The target is a phenazine biosynthesis PhzF protein from Penicillium, possibly a single domain of it.

Target sequence: MKEAKVHVLRVSPPSPEGEDTIAVMLNAKDMPNQEMREVALRQGHMSGFVFPTPVGFEFCHYEIRFWTPQCELVRCSHVMIGTVWLLSKLGVTLQDNLRILTKCGLMDARSTKAVVNTDSTKGATWDI

Starting nanobody, numbered sequentially along the chain: QVQLQESGGGLVQPGGSLRLSCAASGDTSDLYLQGWYRQSPGKQRELVATIFASGNTNHVYSVKGRFTISRENAKNAWYLQMNSLKPEDTGVYYCHAIDDDRKHSWGQGTQVTVSS

Computed backbone of the complex, before any changes:
Amino acid sequence: MKEAKVHVLRVSPPSPEGEDTIAVMLNAKDMPNQEMREVALRQGHMSGFVFPTPVGFEFCHYEIRFWTPQCELVRCSHVMIGTVWLLSKLGVTLQDNLRILTKCGLMDARSTKAVVNTDSTKGATWDI
Amino acid sequence: QVQLQESGGGLVQPGGSLRLSCAASGDTSDLYLQGWYRQSPGKQRELVATIFASGNTNHVYSVKGRFTISRENAKNAWYLQMNSLKPEDTGVYYCHAIDDDRKHSWGQGTQVTVSS
Repeated sequence: MKEAKVHVLRVSPPSPEGEDTIAVMLNAKDMPNQEMREVALRQGHMSGFVFPTPVGFEFCHYEIRFWTPQCELVRCSHVMIGTVWLLSKLGVTLQDNLRILTKCGLMDARSTKAVVNTDSTKGATWDI
Repeated sequence: QVQLQESGGGLVQPGGSLRLSCAASGDTSDLYLQGWYRQSPGKQRELVATIFASGNTNHVYSVKGRFTISRENAKNAWYLQMNSLKPEDTGVYYCHAIDDDRKHSWGQGTQVTVSS
């Protein structure tokens, strides 16, 4: 397995449980459920995993899977907000409105003025 | 793993209706999404409709309002109700599923022909 690149972000406002920290992996291609679970456990945070879309879903920009350290979720707004922000911040996407495939269905996400802090990283490196 | 079998294809006049069925067998407990694709002669296979684990659905623009995907979990089956059929809908229709590990399964295809 190649070294995983995990971004740790703080997203405001906190979740209903009071958590404001998420982990995001922007390149999860071919990652099985067991690996996603292990990453979320190691990070200890709500985590997002970005995949290329499946064949036939080229009208979508990305597929995102959501995990807590305990289980997979079908949706997670904090992780969605942080992931979309990160994609735009890093110039991975130039589009203001993204169409995202999730286990809950198709979701539209806009890169807006959400407050995100990126000054903390736990056990991961960001490859330039 | 998961095996898929289509039925319900056939010949129909323009404006008519057909209902396609997909029966799934094997390990069906963790399907991520289920759907229908079609392939017209000389064209690539294209998505028609999807139903997600949540029950939400998506239909491509060319069939919206005419086709409806549905699912019967107790029977491990999903369906495509096709109304107001046009000659352009002619093709081989494939049922499709993706499991939680992103493994794809395809049926063998059923022919739908719309002609006057």

All structures and binding effects here come from computational predictions of the complex, not from measurements.

Q: The first design has valine in place of the nanobody's Ser54 (CDR2) and leucine in place of Ile98 (CDR3). The serine touches the target's Cys104 and hydrogen-bonds to its backbone, while the isoleucine rests on target Pro54. What happens?

A: Predicted affinity increases, and this design becomes the baseline. Val54 gives up the hydrogen bond but touches both Val74 and Cys104 of the target, and Leu98 stays on the proline. Added nonpolar contact may outweigh the lost bond, though neither mutation is tested alone.

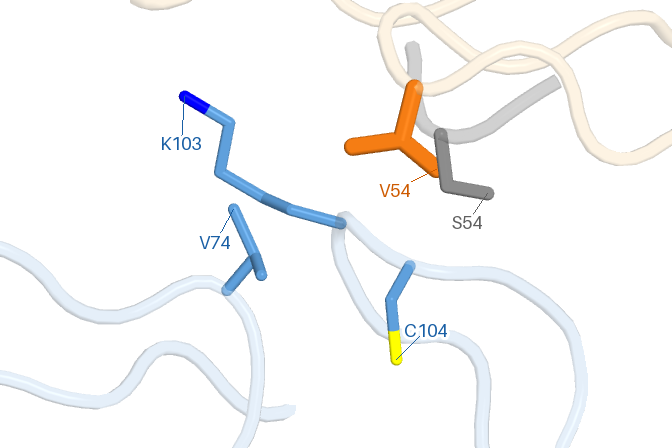
Valine in place of Ser54, with the old side chain in gray, the new one in orange and target Val74, Lys103 and Cys104 in blue. Only one of the repeated predictions is pictured each time, with dashes for its possible hydrogen bonds; the discussion ignores those that don't recur across predictions.

Q: What about arginine in place of Tyr32 (CDR1), with phenylalanine in place of Asp100 (CDR3)? The tyrosine hydrogen-bonds to target Glu63 and lies against Thr102 and Lys103. The aspartate forms a salt bridge with that lysine, and its backbone bonds to target Arg65.

A: The pair is predicted to destabilize the complex severely, and the baseline stays. No reliable binding arrangement emerges. Removing a negative charge and adding a positive one near the target's lysine and arginine could be costly, as could losing the tyrosine ring.

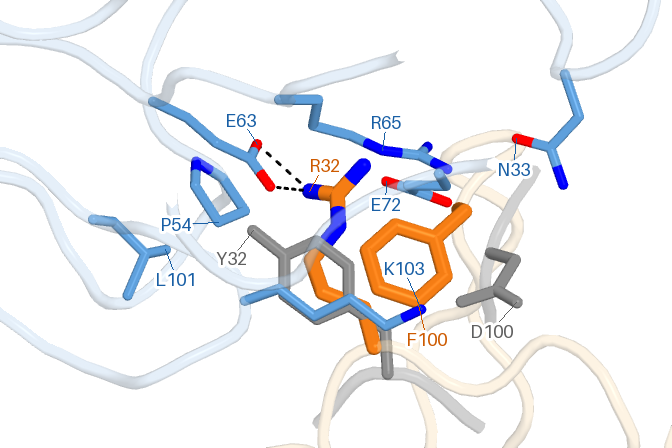
Arginine in place of Tyr32 and phenylalanine in place of Asp100, near target Glu63, Arg65 and Lys103.

Q: The nanobody's Thr50 (CDR2) touches target Phe57, and its Leu98 touches target Pro54. How does a design fare with lysine in place of Thr50 and valine in place of Leu98?

A: It is far less likely to bind, by the model, and is set aside. Its placement on the target is uncertain. A long, charged lysine may fit poorly against the phenylalanine, or valine may be too short to reach the proline.

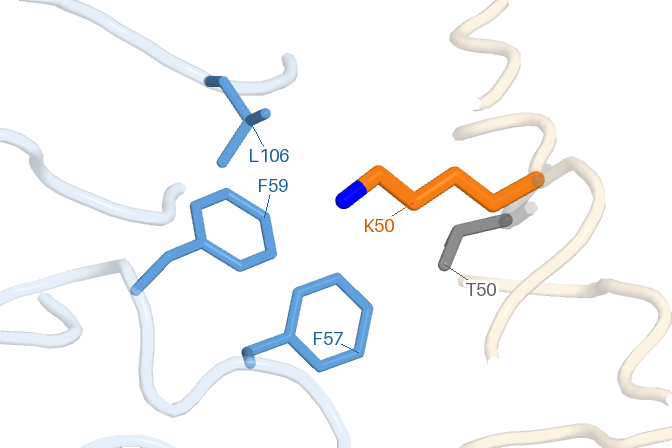
Lysine in place of Thr50, near target Phe57, Phe59 and Leu106.

Q: Arg102 in CDR3 lies against target Phe51, hydrogen-bonds to the backbone of Pro52 and forms a salt bridge with Glu63. What does tyrosine in place of Arg102 do?

A: Predicted affinity decreases sharply, so the arginine stays. The model cannot settle on a complex. Tyrosine could offer a flat surface to the target's phenylalanine, but it probably cannot replace arginine's positive charge and flexible reach.

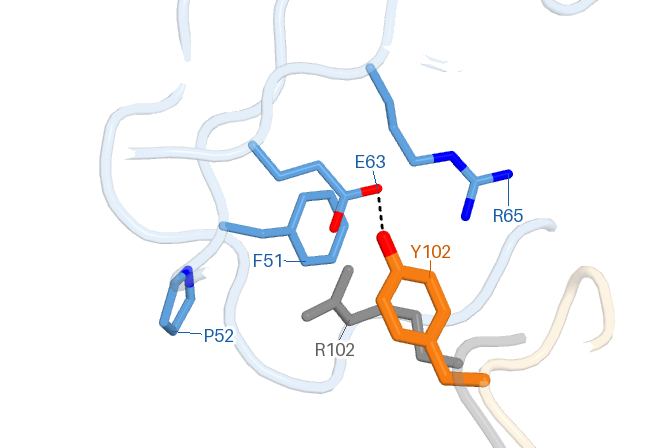
Tyrosine in place of Arg102, near target Phe51, Pro52 and Glu63.

Q: The baseline's Val54 touches target Val74 and Cys104. What follows from phenylalanine in place of Val54?

A: The mutation is predicted to diminish binding and is not kept. The ring meets the same target residues, but the nanobody's Leu98 leaves target Pro54 and its Arg102 loses the bond to target Pro52, coming close to the like-charged Arg65. The extra bulk may shift the nanobody.

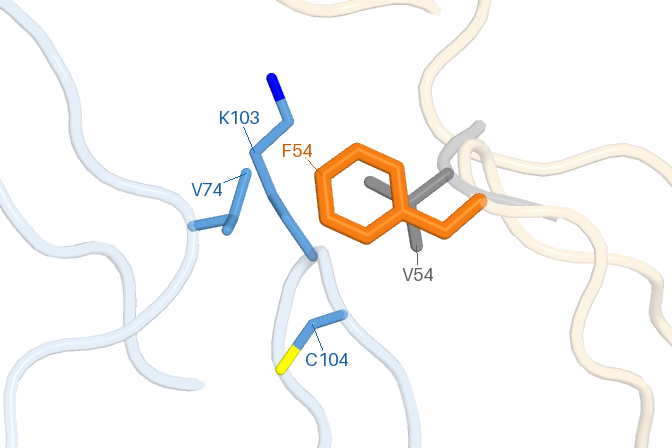
Phenylalanine in place of Val54, beside target Val74, Lys103 and Cys104.

Q: The nanobody's Leu98 contacts only Pro54 on the target. How does tyrosine in place of Leu98 compare?

A: It is predicted to stabilize the complex, giving a new baseline. Tyr98 keeps the proline contact and extends to target Glu63, forming a hydrogen bond. The nanobody's Tyr32 also gains a bond to the backbone of target Lys103, although some contacts elsewhere lapse. Tyrosine seems suited to this site, with a ring for the proline and a hydroxyl for the glutamate.

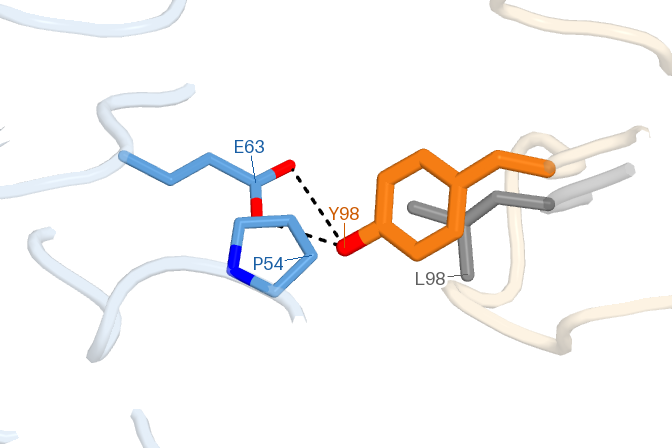
Tyrosine in place of Leu98, with target Pro54 and Glu63.

Q: The nanobody's Tyr32 now touches target Glu63, Arg65, Thr102 and Lys103, hydrogen-bonding to the glutamate and to the lysine's backbone. What is the effect of glycine in place of Tyr32?

A: It is predicted to be strongly deleterious, and the baseline is unchanged. Glycine makes no lasting contact, and framework Leu47 comes away from target Phe57. Removing the side chain probably leaves a gap and may also loosen CDR1.

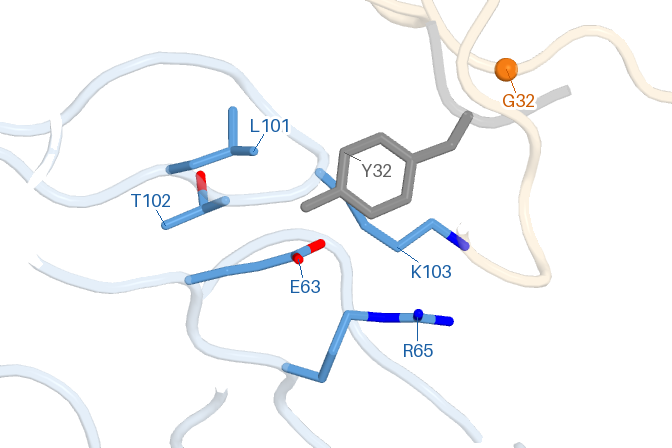
Glycine in place of Tyr32, near target Glu63, Arg65, Thr102 and Lys103.

Q: Consider phenylalanine in place of Leu33 (CDR1) and histidine in place of Tyr98. The leucine sits against target Phe57, while the tyrosine spans target Pro54 and Glu63. What results?

A: The mutations are predicted to diminish binding greatly, and both are dropped. Phe33 touches target Pro54 as well as Phe57, but His98 only grazes the proline and loses the glutamate. Histidine may be too short, or the new phenylalanine may crowd it.

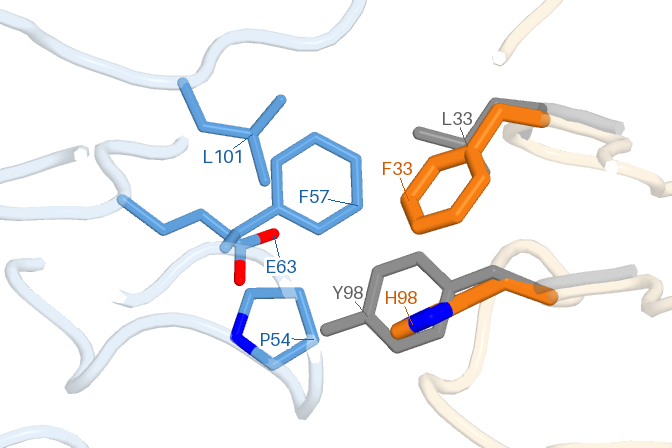
Phenylalanine in place of Leu33 and histidine in place of Tyr98, near target Pro54, Phe57 and Glu63.

Q: The nanobody's Tyr98 rests on target Pro54 and hydrogen-bonds to Glu63. What happens with arginine in place of Tyr98?

A: Predicted affinity decreases, so tyrosine remains. Arg98 keeps the proline contact and forms a salt bridge with the glutamate. However, the nanobody's Tyr32 loses its packing against target Glu63 and Thr102 and its bond to Lys103. The salt bridge apparently does not make up for this disturbance.

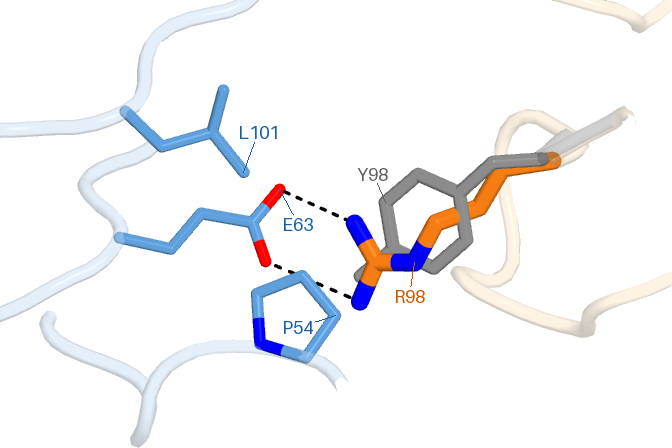
Arginine in place of Tyr98, with target Pro54, Glu63 and Leu101.

Q: What about tryptophan in place of Tyr32, the nanobody residue that lies against target Glu63, Arg65, Thr102 and Lys103 and hydrogen-bonds to the glutamate and the lysine's backbone?

A: This mutation is predicted to boost binding and joins the baseline. Trp32 lacks those hydrogen bonds and the arginine contact, but it covers target Glu63, Thr102 and Lys103 and reaches Leu101. The nanobody's Asp101 also regains a bond to the backbone of target Asn33. Together with the glycine result, this suggests that broad aromatic contact matters more here than a hydroxyl.

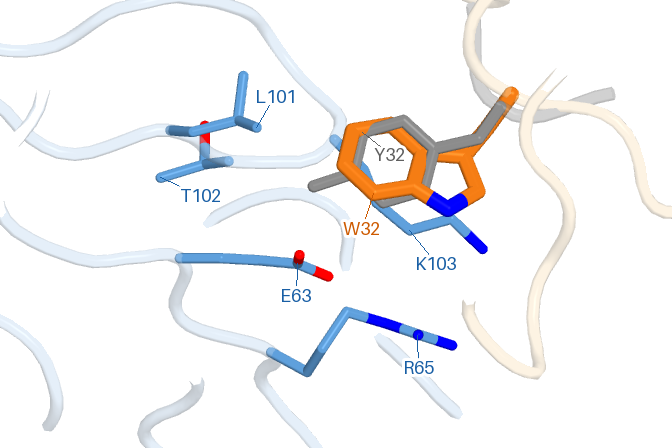
Tryptophan in place of Tyr32, among target Glu63, Leu101, Thr102 and Lys103.

Q: A design has phenylalanine in place of Leu31 (CDR1) and tyrosine in place of Asn58 (CDR2). The leucine has no consistent contact, and the asparagine touches target Leu106. How does it fare?

A: By the model it is more likely to bind, and it becomes the baseline. Phe31 likewise makes no consistent contact, while Tyr58 meets target Phe59 as well as Leu106. Fuller coverage of this hydrophobic patch is a plausible reason, but an indirect effect of Phe31 cannot be excluded.

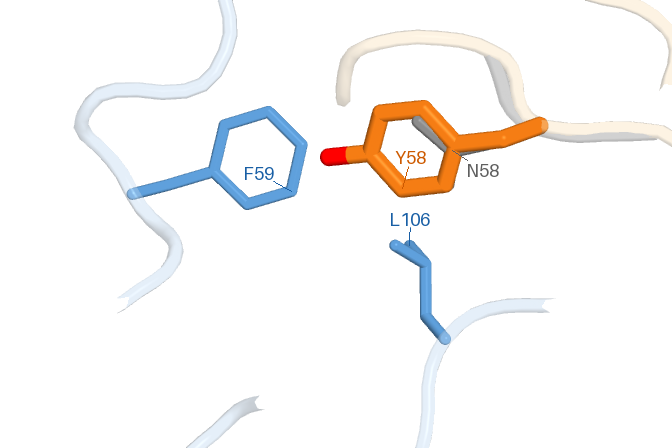
Tyrosine in place of Asn58, with target Phe59 and Leu106.

Q: The nanobody's Thr50 still lies against target Phe57. What does aspartate in place of Thr50 do?

A: It is predicted to destabilize the complex and is not carried forward. Asp50 keeps the contact, but it probably pays a price for shedding water from its charge beside a nonpolar ring.

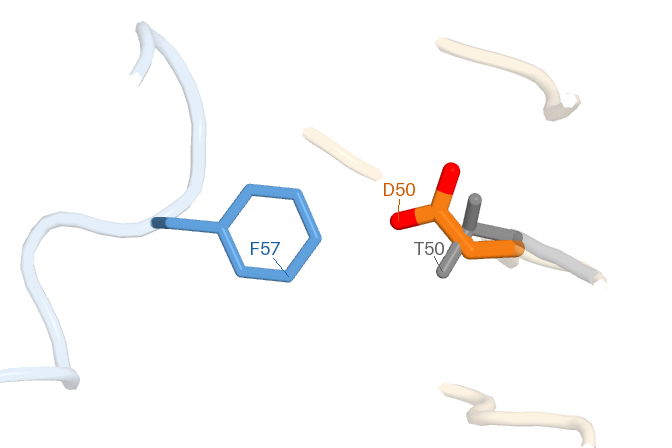
Aspartate in place of Thr50, beside target Phe57.

Q: His104 in CDR3 touches target Pro54. What is the effect of aspartate in place of His104?

A: The mutation is predicted to be roughly neutral, and the baseline keeps histidine. Asp104 only brushes the proline, which suggests that this contact contributes little.

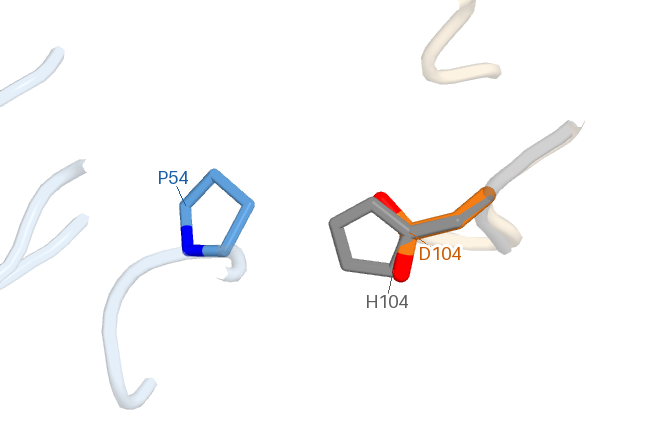
Aspartate in place of His104 near target Pro54, with the old binder laid onto the new pose.

Q: What follows from valine in place of Thr50, which touches target Phe57, together with threonine in place of Asp101 (CDR3), which hydrogen-bonds to the backbone of target Asn33?

A: The pair is predicted to be deleterious, and neither mutation is kept. Val50 stays against the phenylalanine, while Thr101 loses the bond and hardly meets the asparagine. Framework Tyr37 also loses its packing against target Val55. The missing bond may matter, but so may the hydroxyl removed at position 50.

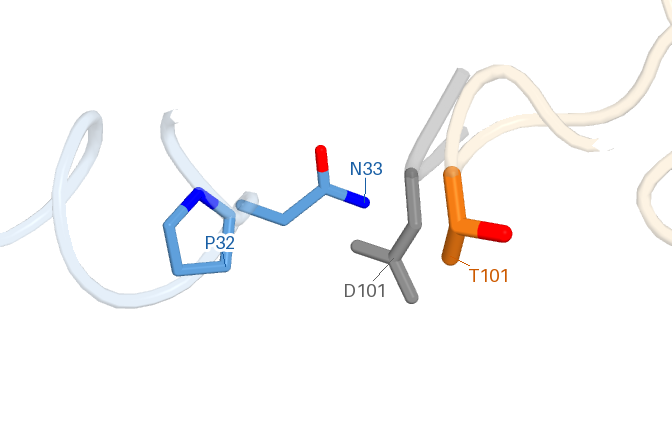
Threonine in place of Asp101, near target Pro32 and Asn33.

Q: The nanobody's Leu33 touches target Phe57, and its Tyr98 joins target Pro54 to Glu63. What happens with alanine in place of Leu33 and phenylalanine in place of Tyr98?

A: Predicted affinity decreases steeply, and the baseline holds. Ala33 no longer reaches the target, and Phe98 keeps only the proline. The nanobody's Trp32, Tyr37 and Leu47 also lose contacts. Either the lost leucine bulk or the lost hydroxyl could be loosening the interface.

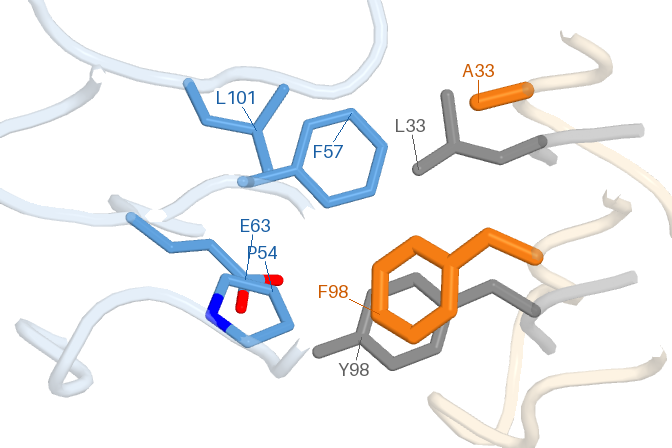
Alanine in place of Leu33 and phenylalanine in place of Tyr98, near target Pro54, Phe57 and Glu63.

Q: Consider isoleucine in place of Asp100 and glycine in place of Asp101. The first aspartate pairs with target Lys103, bonds to Arg65 through its backbone, touches Asn33 and lies near the like-charged Glu72. The second bonds to the backbone of target Asn33. What results?

A: The design is much less likely to bind, by the model, and is discarded. No dependable complex is predicted. Both acidic side chains are gone, and glycine may make CDR3 too flexible, so the cause cannot be narrowed to one mutation.

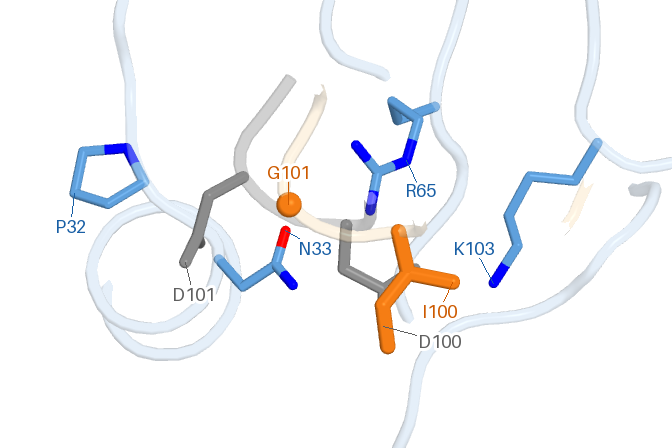
Isoleucine in place of Asp100 and glycine in place of Asp101, near target Asn33, Arg65 and Lys103.

Q: How does a design fare with lysine in place of Tyr98 and serine in place of Asp100? The tyrosine contacts target Pro54 and Glu63, and the aspartate pairs with target Lys103.

A: These mutations are predicted to destabilize the complex greatly and are not kept. The model finds no convincing way to dock this nanobody. Lysine lacks the ring, and serine cannot form the salt bridge. Every design without Asp100 fares very poorly, although each also carries another mutation.

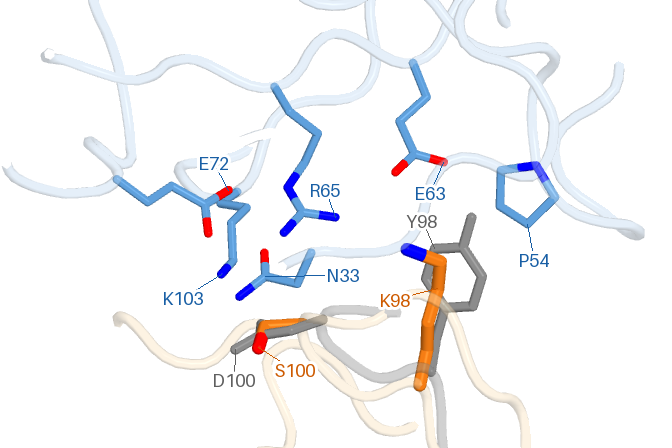
Lysine in place of Tyr98 and serine in place of Asp100 near target Pro54, Glu63 and Lys103, with the variant laid onto the earlier design's pose.

The best design overall carries Phe31, Trp32, Val54, Tyr58 and Tyr98. Its predicted binding is far stronger than the starting nanobody's, and its interface is modelled with confidence.

Final sequence: QVQLQESGGGLVQPGGSLRLSCAASGDTSDFWLQGWYRQSPGKQRELVATIFAVGNTYHVYSVKGRFTISRENAKNAWYLQMNSLKPEDTGVYYCHAYDDDRKHSWGQGTQVTVSS

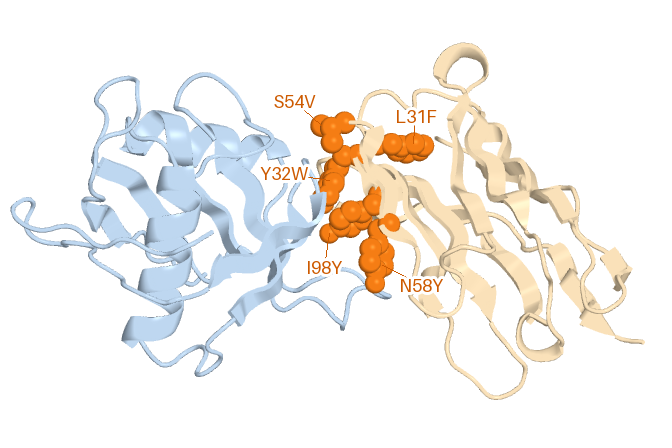
The final complex, with the target in pale blue, the binder in pale orange and side chains that differ from the start as orange spheres.

For this target, the predictions favor large aromatic side chains around its Glu63: tryptophan at nanobody position 32, covering target Leu101 to Lys103, and tyrosine at 98, linking target Pro54 to the glutamate. They also favor retaining Arg102 beside target Phe51 and Glu63 and, less certainly, Asp100 against target Lys103 and Asp101 by target Asn33.

The target's hydrophobic patch of Phe57, Phe59 and Leu106 is met by the nanobody's Leu33, Leu47, Thr50, Phe52 and Tyr58, and appears to suit uncharged side chains. Beside target Cys104, a compact valine at nanobody position 54 is preferred, while His104 on the nanobody seems dispensable. The predictions argue against charge at 50, a bulky ring at 54, stripping the side chain from 32, and trading Tyr98 for a basic residue, even one that makes a salt bridge.